Designing a minibinder against a Phytoactinopolyspora restriction endonuclease

A tyrosine set among prolines marks one end of the site on this target, a restriction endonuclease from Phytoactinopolyspora. Its loop follows a helix bearing both hydrophobic and charged side chains. All structures and outcomes here come from computation, not measurement.

Target sequence: MNDTTQLHMQPFPAHLSEACEWLSAAERHDANPADAPAIRALITASEVLTALTDVAPPYPRVNERRPPLPLGAVLPTVHDALDRAATGAGTDVELRLRIAKAMRLLADHDPSDGVP

Starting binder: SLKRDLRKLERMLERRYERFGSNPKHVERIRIIEELFEELEELKRRFDEDEDDEEINIDIYYLYEEIQSLRREMREDERE

Computed backbone of the complex, before any changes:
């Protein structure tokens, strides 16, 4: 019980926190509701961020200081941060699996896929 | 595609339901999640009936915004 409570209060490792901050900036992008690719990007950013943050444990803190930006503008930075976070996870199997799932969800983002 | 967007919204709602469904602090918000699932199912039905309905994309955006608003409220409750 105490260990679980302590994990809920601890921040993510620095590279994972960086990835989450950029994903948060992407999901706050002020996209035109009629622009389907832009809305798809918002939803992708939110799905990836949810996969990283809304599983127990831990419950990370995401700093929202970064200005909103479209996902495409931050995608290389997010990929690099997740790669580094996966390397830094070492033997933490649950963290590595969480990062791998987030990277797979992010790789599914292809605005040209399924477009008529 | 719109179908892919609908699946992503469904997964986001499912994760919220799984994470908070047994927490008594979130009982009222779980009811809201169930209402959002009903909206999602209606959008799926509209998409199946008319895949060229351009207004579905706008309604997907508004459902996304409702999910995000709920997510922020639930996160603030957990800080207490």
């Amino acid at each position: 019980m105490n260990d679980t409570t302590q994990l809920h209060m601890q921040p993510f490792p620095a590279h994972l926190s960086e990835a989450c901050e950029w994903l948060s900036a992407a999901e706050r992008h002020d996209a035109n509701p009629a622009d389907a690719p832009a809305i798809r990007a918002l939803i992708t950013a939110s799905e990836v961020l949810t996969a990283l943050t809304d599983v127990a444990p831990p419950y990370p803190r995401v700093n929202e200081r970064r200005p909103p930006l479209p996902l495409g503008a931050v995608l290389p930075t997010v990929h690099d941060a997740l790669d580094r976070a996966a390397t830094g996870a070492g033997t933490d199997v649950e963290l590595r699996l969480r990062i791998a799932k987030a990277m797979r969800l992010l790789a599914d983002h292809d605005p040209s896929d399924g477009v008529p | 595609s719109l179908k892919r967007d609908l699946r992503k919204l469904e997964r986001m709602l499912e994760r919220r339901y799984e994470r908070f469904g047994s927490n008594p602090k979130h009982v009222e918000r779980i009811r809201i999640i169930e209402e959002l699932f009903e909206e999602l199912e209606e959008l799926k039905r509209r998409f199946d009936e008319d895949e060229d309905d351009e207004e579905i994309n706008i309604d997907i955006y508004y459902l996304y915004e409702e999910i995000q608003s709920l997510r922020r409220e639930m996160r603030e409750d957990e800080r207490e």

The 80-residue binder meets the target with helices 1 and 3. Each step makes one or more substitutions in the baseline, the best binder design so far.

Problem 1. What does R16→L do in helix 1?

Solution. The modelled interface is about as good as before, and the baseline stays. Leucine gives up a salt bridge to target D54 and finds no lasting contact, so that bridge seems dispensable at this stage.

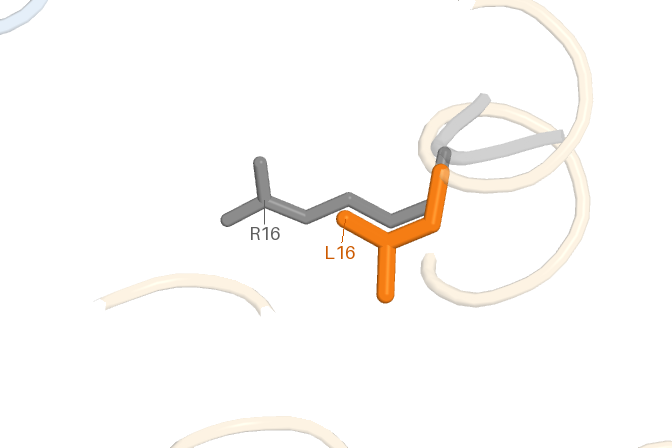
R16→L, with the old side chain gray and the new orange; target residues, blue elsewhere, are too distant to appear. Throughout, dashed lines are the polar contacts of just the one model drawn; the text goes by what most predictions agree on, which may be fewer bonds.

Problem 2. How does K8→Q fare in helix 1?

Solution. The variant is a poorer predicted binder, with no reliable placement on the target. Lysine lies against target I43 and E47 and hydrogen-bonds to T44. Its positive charge, which glutamine lacks, may matter beside the acidic E47.

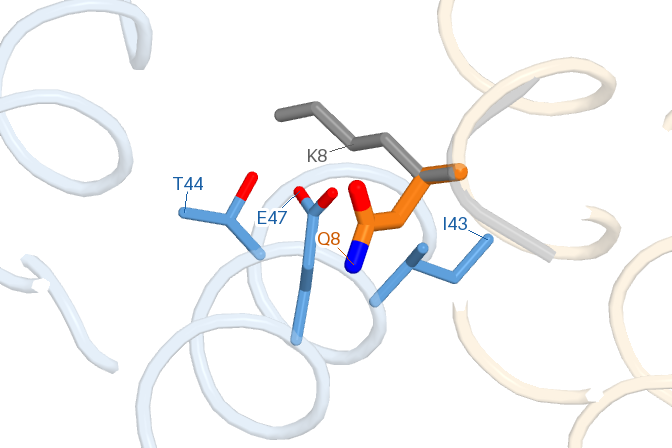
K8→Q on the earlier pose, with target I43, T44 and E47.

Problem 3. What follows from R19→G in helix 1?

Solution. Binding is expected to weaken, and the pose becomes uncertain. Glycine removes a side chain that rests on target D54 and hydrogen-bonds to the V55 backbone. It may also loosen the helix.

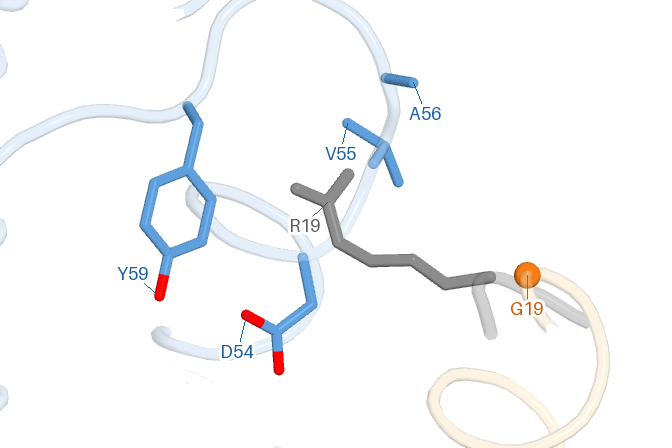
R19→G on the earlier pose, with target D54, V55 and Y59.

Problem 4. What about R4→K + R72→K, in helices 1 and 3?

Solution. This is a poorer predicted binder, without a dependable pose. Both charges are preserved, and the arginines only graze target D108 and E64, respectively, so the contacts do not explain the result.

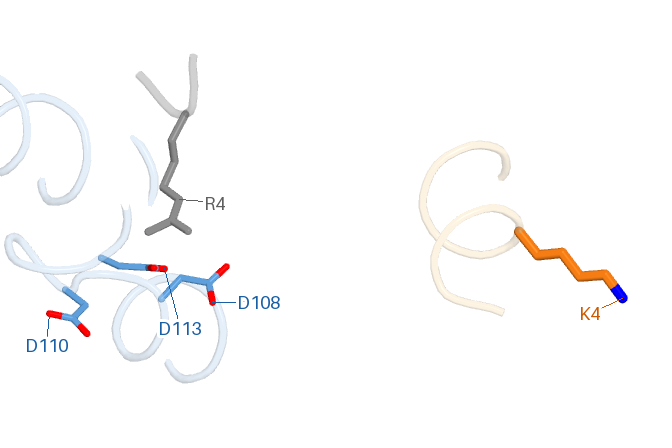
R4→K on the earlier pose, with target D108, D110 and D113.

Problem 5. What comes of D5→Y + I60→D, in helices 1 and 3?

Solution. The modelled interface deteriorates sharply, and no clear pose emerges. Binder D5 lies against target R40 and I43, while binder I60 brushes target I39 and I43. A charge near those hydrophobic residues could be costly, but this step cannot separate the substitutions.

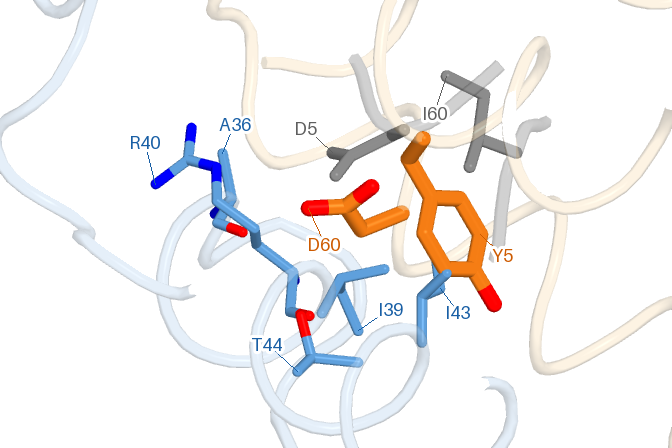
D5→Y + I60→D on the earlier pose, with target I39, R40 and I43.

Problem 6. How does N57→D fare in helix 3?

Solution. It is expected to give a weaker binder, whose placement is doubtful. Asparagine touches target A36 and hydrogen-bonds to the P33 backbone. Aspartate cannot donate that bond, which may contribute.

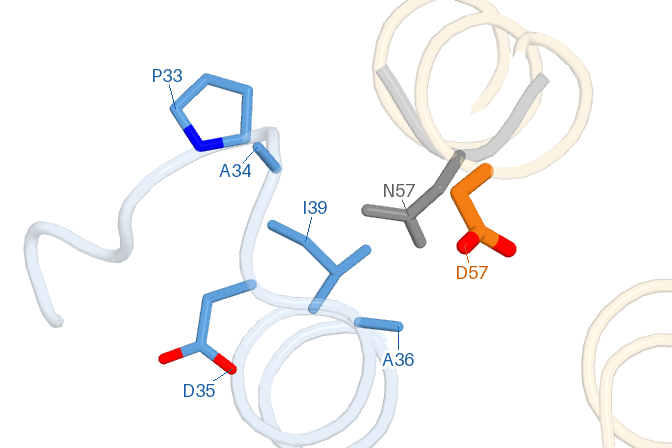
N57→D beside target P33 and A36.

Problem 7. What does D5→Y do alone?

Solution. The variant is a better predicted binder and becomes the baseline. Tyrosine keeps the packing against target R40 and I43 and adds hydrogen bonds to H109 and D113. Its longer reach apparently outweighs losses elsewhere, including hydrogen bonds to target T44 and P33. This points to I60→D as the trouble in step 5.

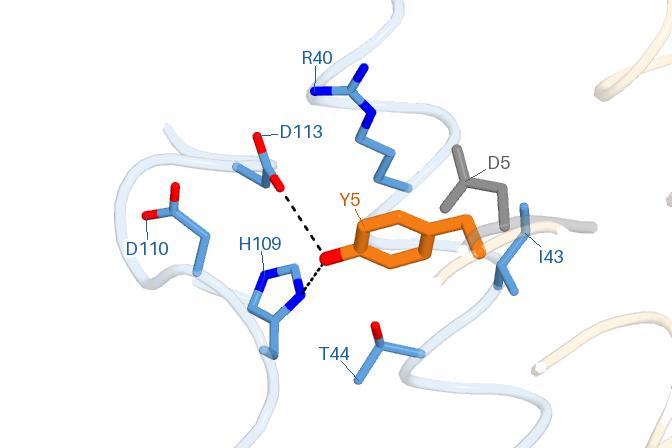
D5→Y among target R40, I43, H109 and D113.

Problem 8. What happens with R19→T + Y62→E, in helices 1 and 3?

Solution. The modelled interface improves greatly, and both substitutions join Y5 in the baseline. Binder R19, by now salt-bridged to target D54, gives way to a threonine that just brushes target Y59. Position 62 has no stable contact before or after.

Elsewhere, binder Y5 gains packing against target H109, binder R16 settles against target D54, and binder Y64 replaces Q68 in hydrogen-bonding to target S46. Binder R71 loses its bridge to target E27. A shorter residue at 19 may let other arginines rearrange around D54, but glycine did not help earlier, and neither substitution can be credited alone.

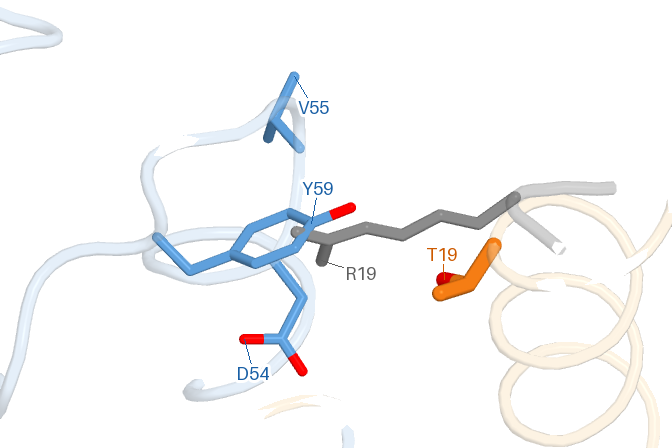
R19→T with target D54, V55 and Y59.

Problem 9. What does L2→Y do at the start of helix 1?

Solution. Predicted binding is far weaker, with no trustworthy pose. Leucine only skims target R40, so its contacts offer little explanation.

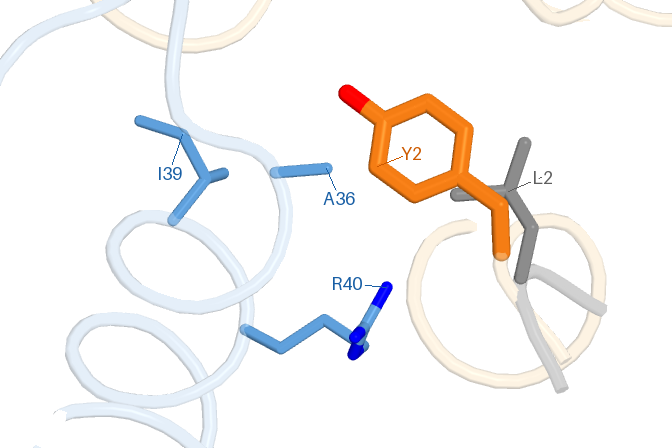
L2→Y with target A36, I39 and R40.

Problem 10. What happens on reverting with Y5→D?

Solution. The modelled interface deteriorates greatly. Aspartate still meets target R40 and I43, even forming a salt bridge with R40, but loses H109 and D113. The ring and its hydroxyl appear to be worth more than that charge pair.

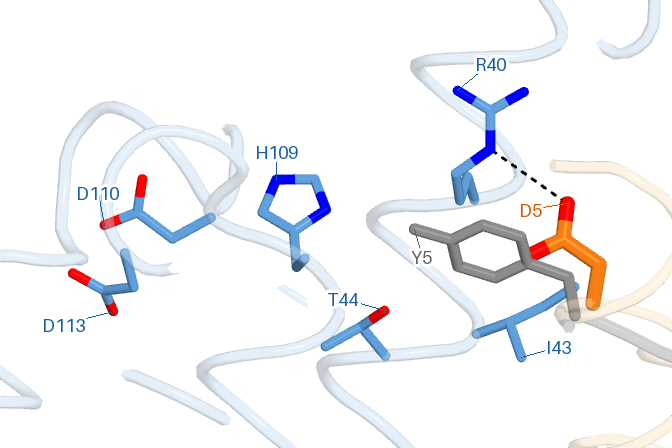
Y5→D among target R40, I43, H109 and D113.

Problem 11. How does R16→N + E78→K fare, in helices 1 and 3?

Solution. The result is a much poorer predicted binder. Asparagine loses the packing and salt bridge with target D54, although binder R15 picks up such a bridge. Glutamate lies against target P58 and Y59 and bonds to the Y59 backbone, whereas lysine meets only P57. Either loss could be responsible.

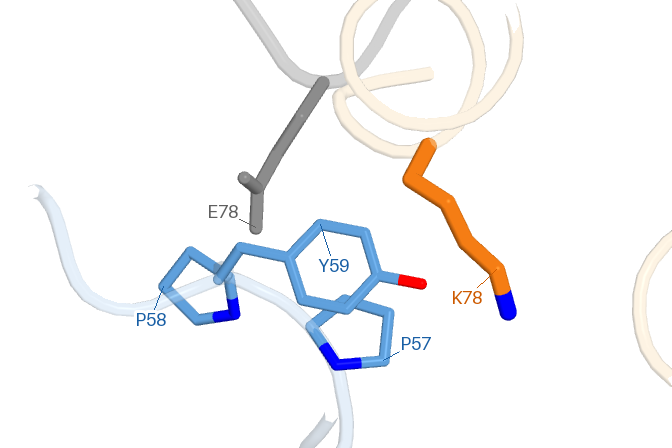
E78→K beside target P57, P58 and Y59.

Problem 12. What does Y64→L do in helix 3?

Solution. A much weaker binder is expected, and its pose is unresolved. Tyrosine covers target L42, I43 and S46 and hydrogen-bonds to the serine. Leucine, shorter and without a hydroxyl, probably cannot serve this mixed surface.

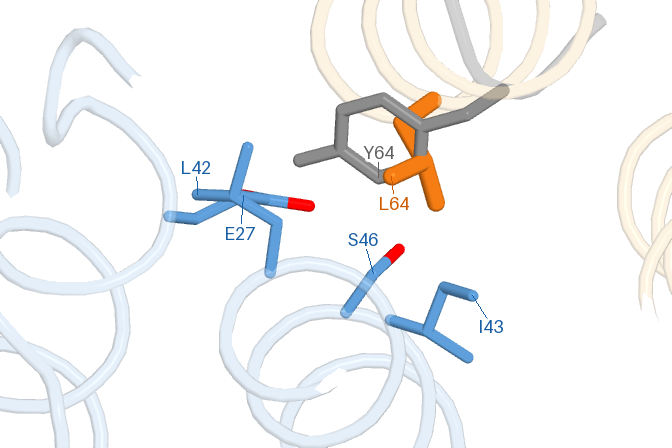
Y64→L with target L42, I43 and S46.

Problem 13. What follows from R71→H + M74→I in helix 3?

Solution. Predicted binding falls steeply, leaving no reliable pose. Arginine hydrogen-bonds to target T53 and pairs with D54, while methionine rests on target D54 and Y59. The shorter replacements may not reach, though their effects are not separated here.

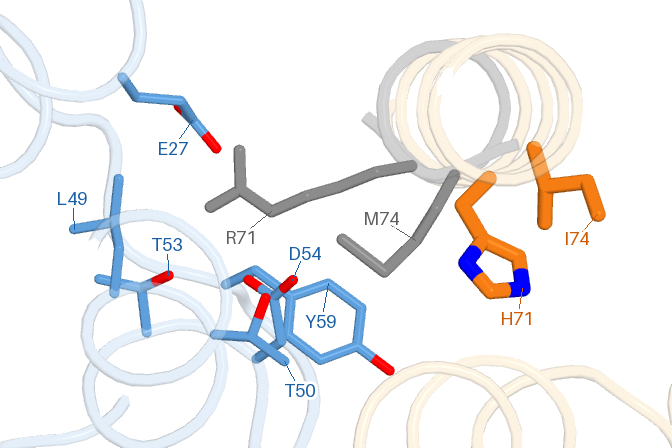
R71→H + M74→I on the earlier pose, with target T53, D54 and Y59.

Problem 14. What about K8→Y + L9→F in helix 1?

Solution. This is a far poorer predicted binder, of uncertain placement. Both original residues touch target I43, and the lysine now bridges to target E47 and D108. The pair removes that charge and may crowd I43 with bulky rings.

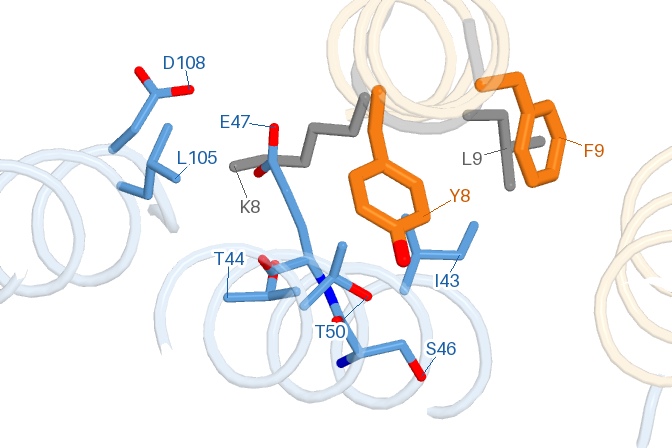
K8→Y + L9→F on the earlier pose, with target I43, E47 and D108.

Problem 15. How does Y64→L + R79→A fare in helix 3?

Solution. The modelled interface deteriorates badly, with no settled pose. Alanine removes a positive charge near target R61, but any relief seems too small to offset losing the tyrosine's fit against target L42, I43 and S46.

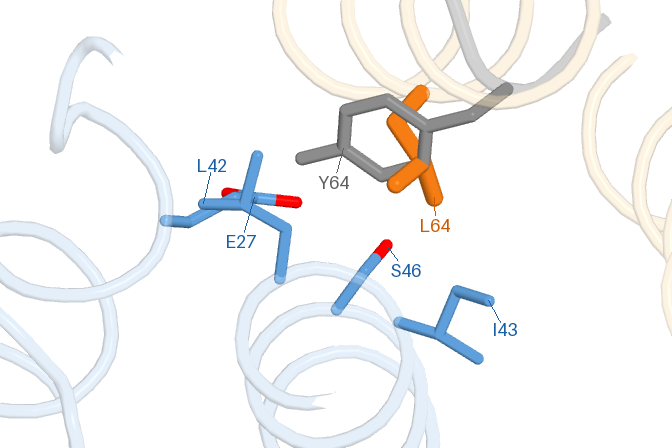
Y64→L with target E27, L42, I43 and S46.

Problem 16. What comes of Y64→L + R75→N in helix 3?

Solution. The variant is expected to be a much weaker binder, and it sits differently. Leucine keeps target L42 and I43 but loses S46. Arginine bonds to target T53, D54 and the backbone of Y59 and P60, whereas asparagine simply rests on target V62. Since Y64→L is damaging alone, the share due to R75→N is unclear.

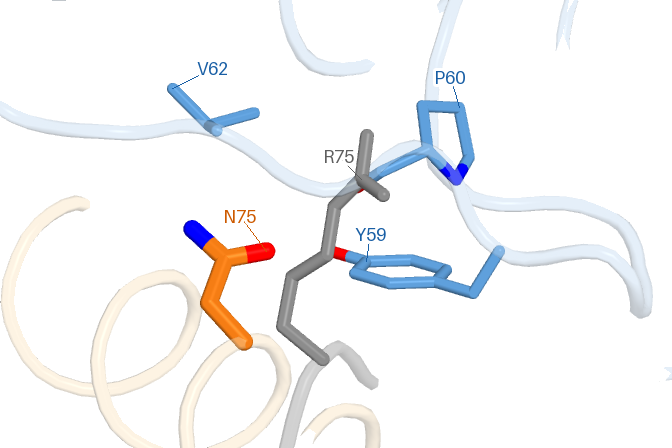
R75→N in the new pose, with target Y59, P60 and V62.

Problem 17. What does R71→H do alone?

Solution. It gives a far poorer predicted binder. Histidine loses the hydrogen bond to target T53 and the salt bridge to D54, which it scarcely reaches. Farther away, binder Y5 loses its bond to target D113. Arginine's length and charge seem important even with binder M74 intact.

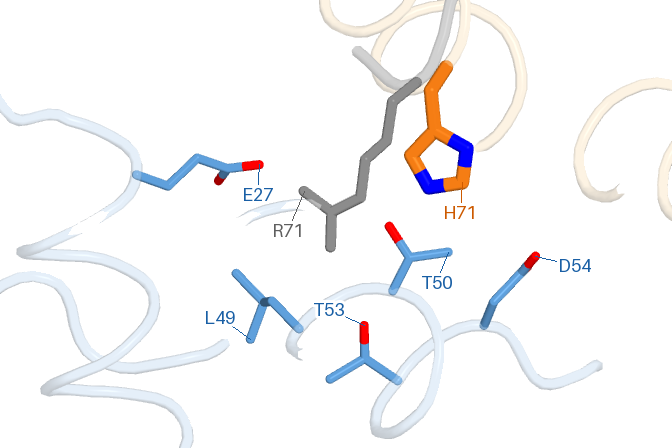
R71→H with target T53 and D54.

Problem 18. What happens with R75→H + E78→I in helix 3?

Solution. The modelled interface deteriorates greatly. Histidine still touches target Y59 and hydrogen-bonds to D54, and isoleucine lies against target P57 and Y59. However, arginine's salt bridge and bond to target T53 disappear, as do both positions' bonds to the loop backbone. Packing seems a poor replacement for these polar links.

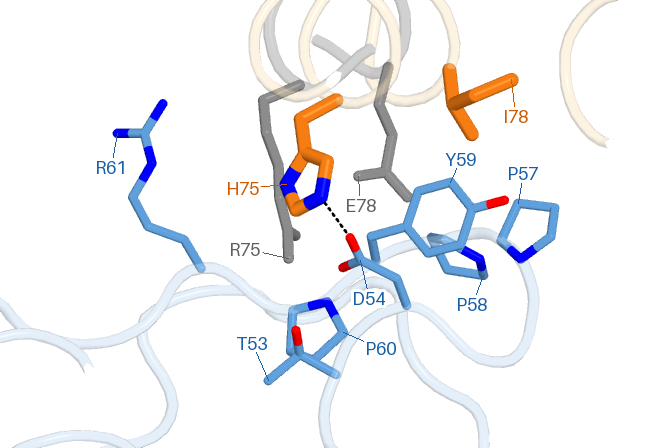
R75→H + E78→I with target T53, D54 and the loop from P57 to R61.

Problem 19. How does L2→D fare in helix 1?

Solution. Much weaker binding is predicted, without a convincing pose. Leucine's glancing contact with target R40 does not explain this. Since tyrosine also fares badly, leucine may support the binder's own structure.

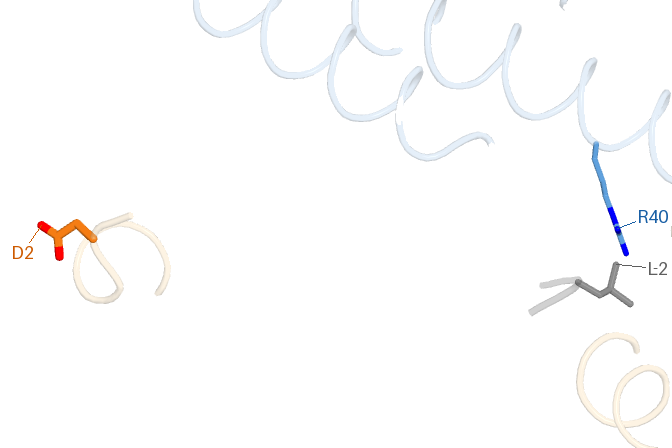
L2→D on the earlier pose, with target R40.

The best design comes from step 8. It carries D5→Y + R19→T + Y62→E, has a confidently modelled interface, and is expected to be a far stronger binder than the start.

Final binder: SLKRYLRKLERMLERRYETFGSNPKHVERIRIIEELFEELEELKRRFDEDEDDEEINIDIYELYEEIQSLRREMREDERE

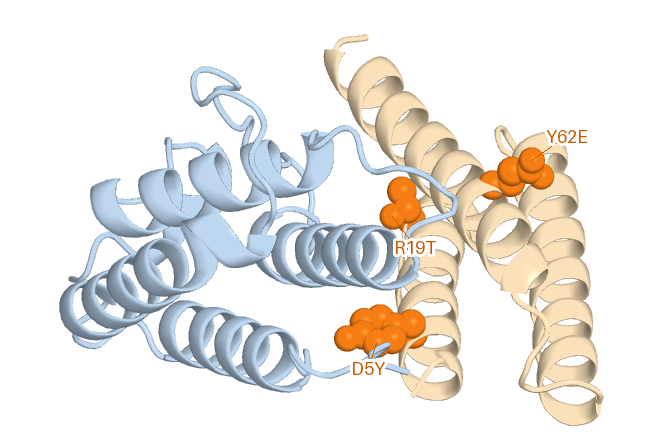
The final complex, with the target pale blue, the binder pale orange and the substituted side chains as orange spheres.

The predictions favor a binder that surrounds target I43 with side chains offering both packing and a polar tip. Tyrosine at position 5 reaches target H109 and D113, tyrosine at 64 bonds to target S46, and lysine at 8 pairs with target E47 and D108.

Toward the proline-rich loop, they favor a long, positive arginine at 71, facing target T53 and D54. Binder R75 and E78 bond to the backbone around target Y59 and look worth keeping, as do T19 and E62, though the evidence for these comes from paired substitutions.

They disfavor shortening the side chains at 5, 64 and 71, removing the charge at 8, and placing glycine at 19 or aspartate at 57 or, by inference, 60. They also favor keeping leucine at 2, a reminder that a residue with little target contact is not necessarily free to change.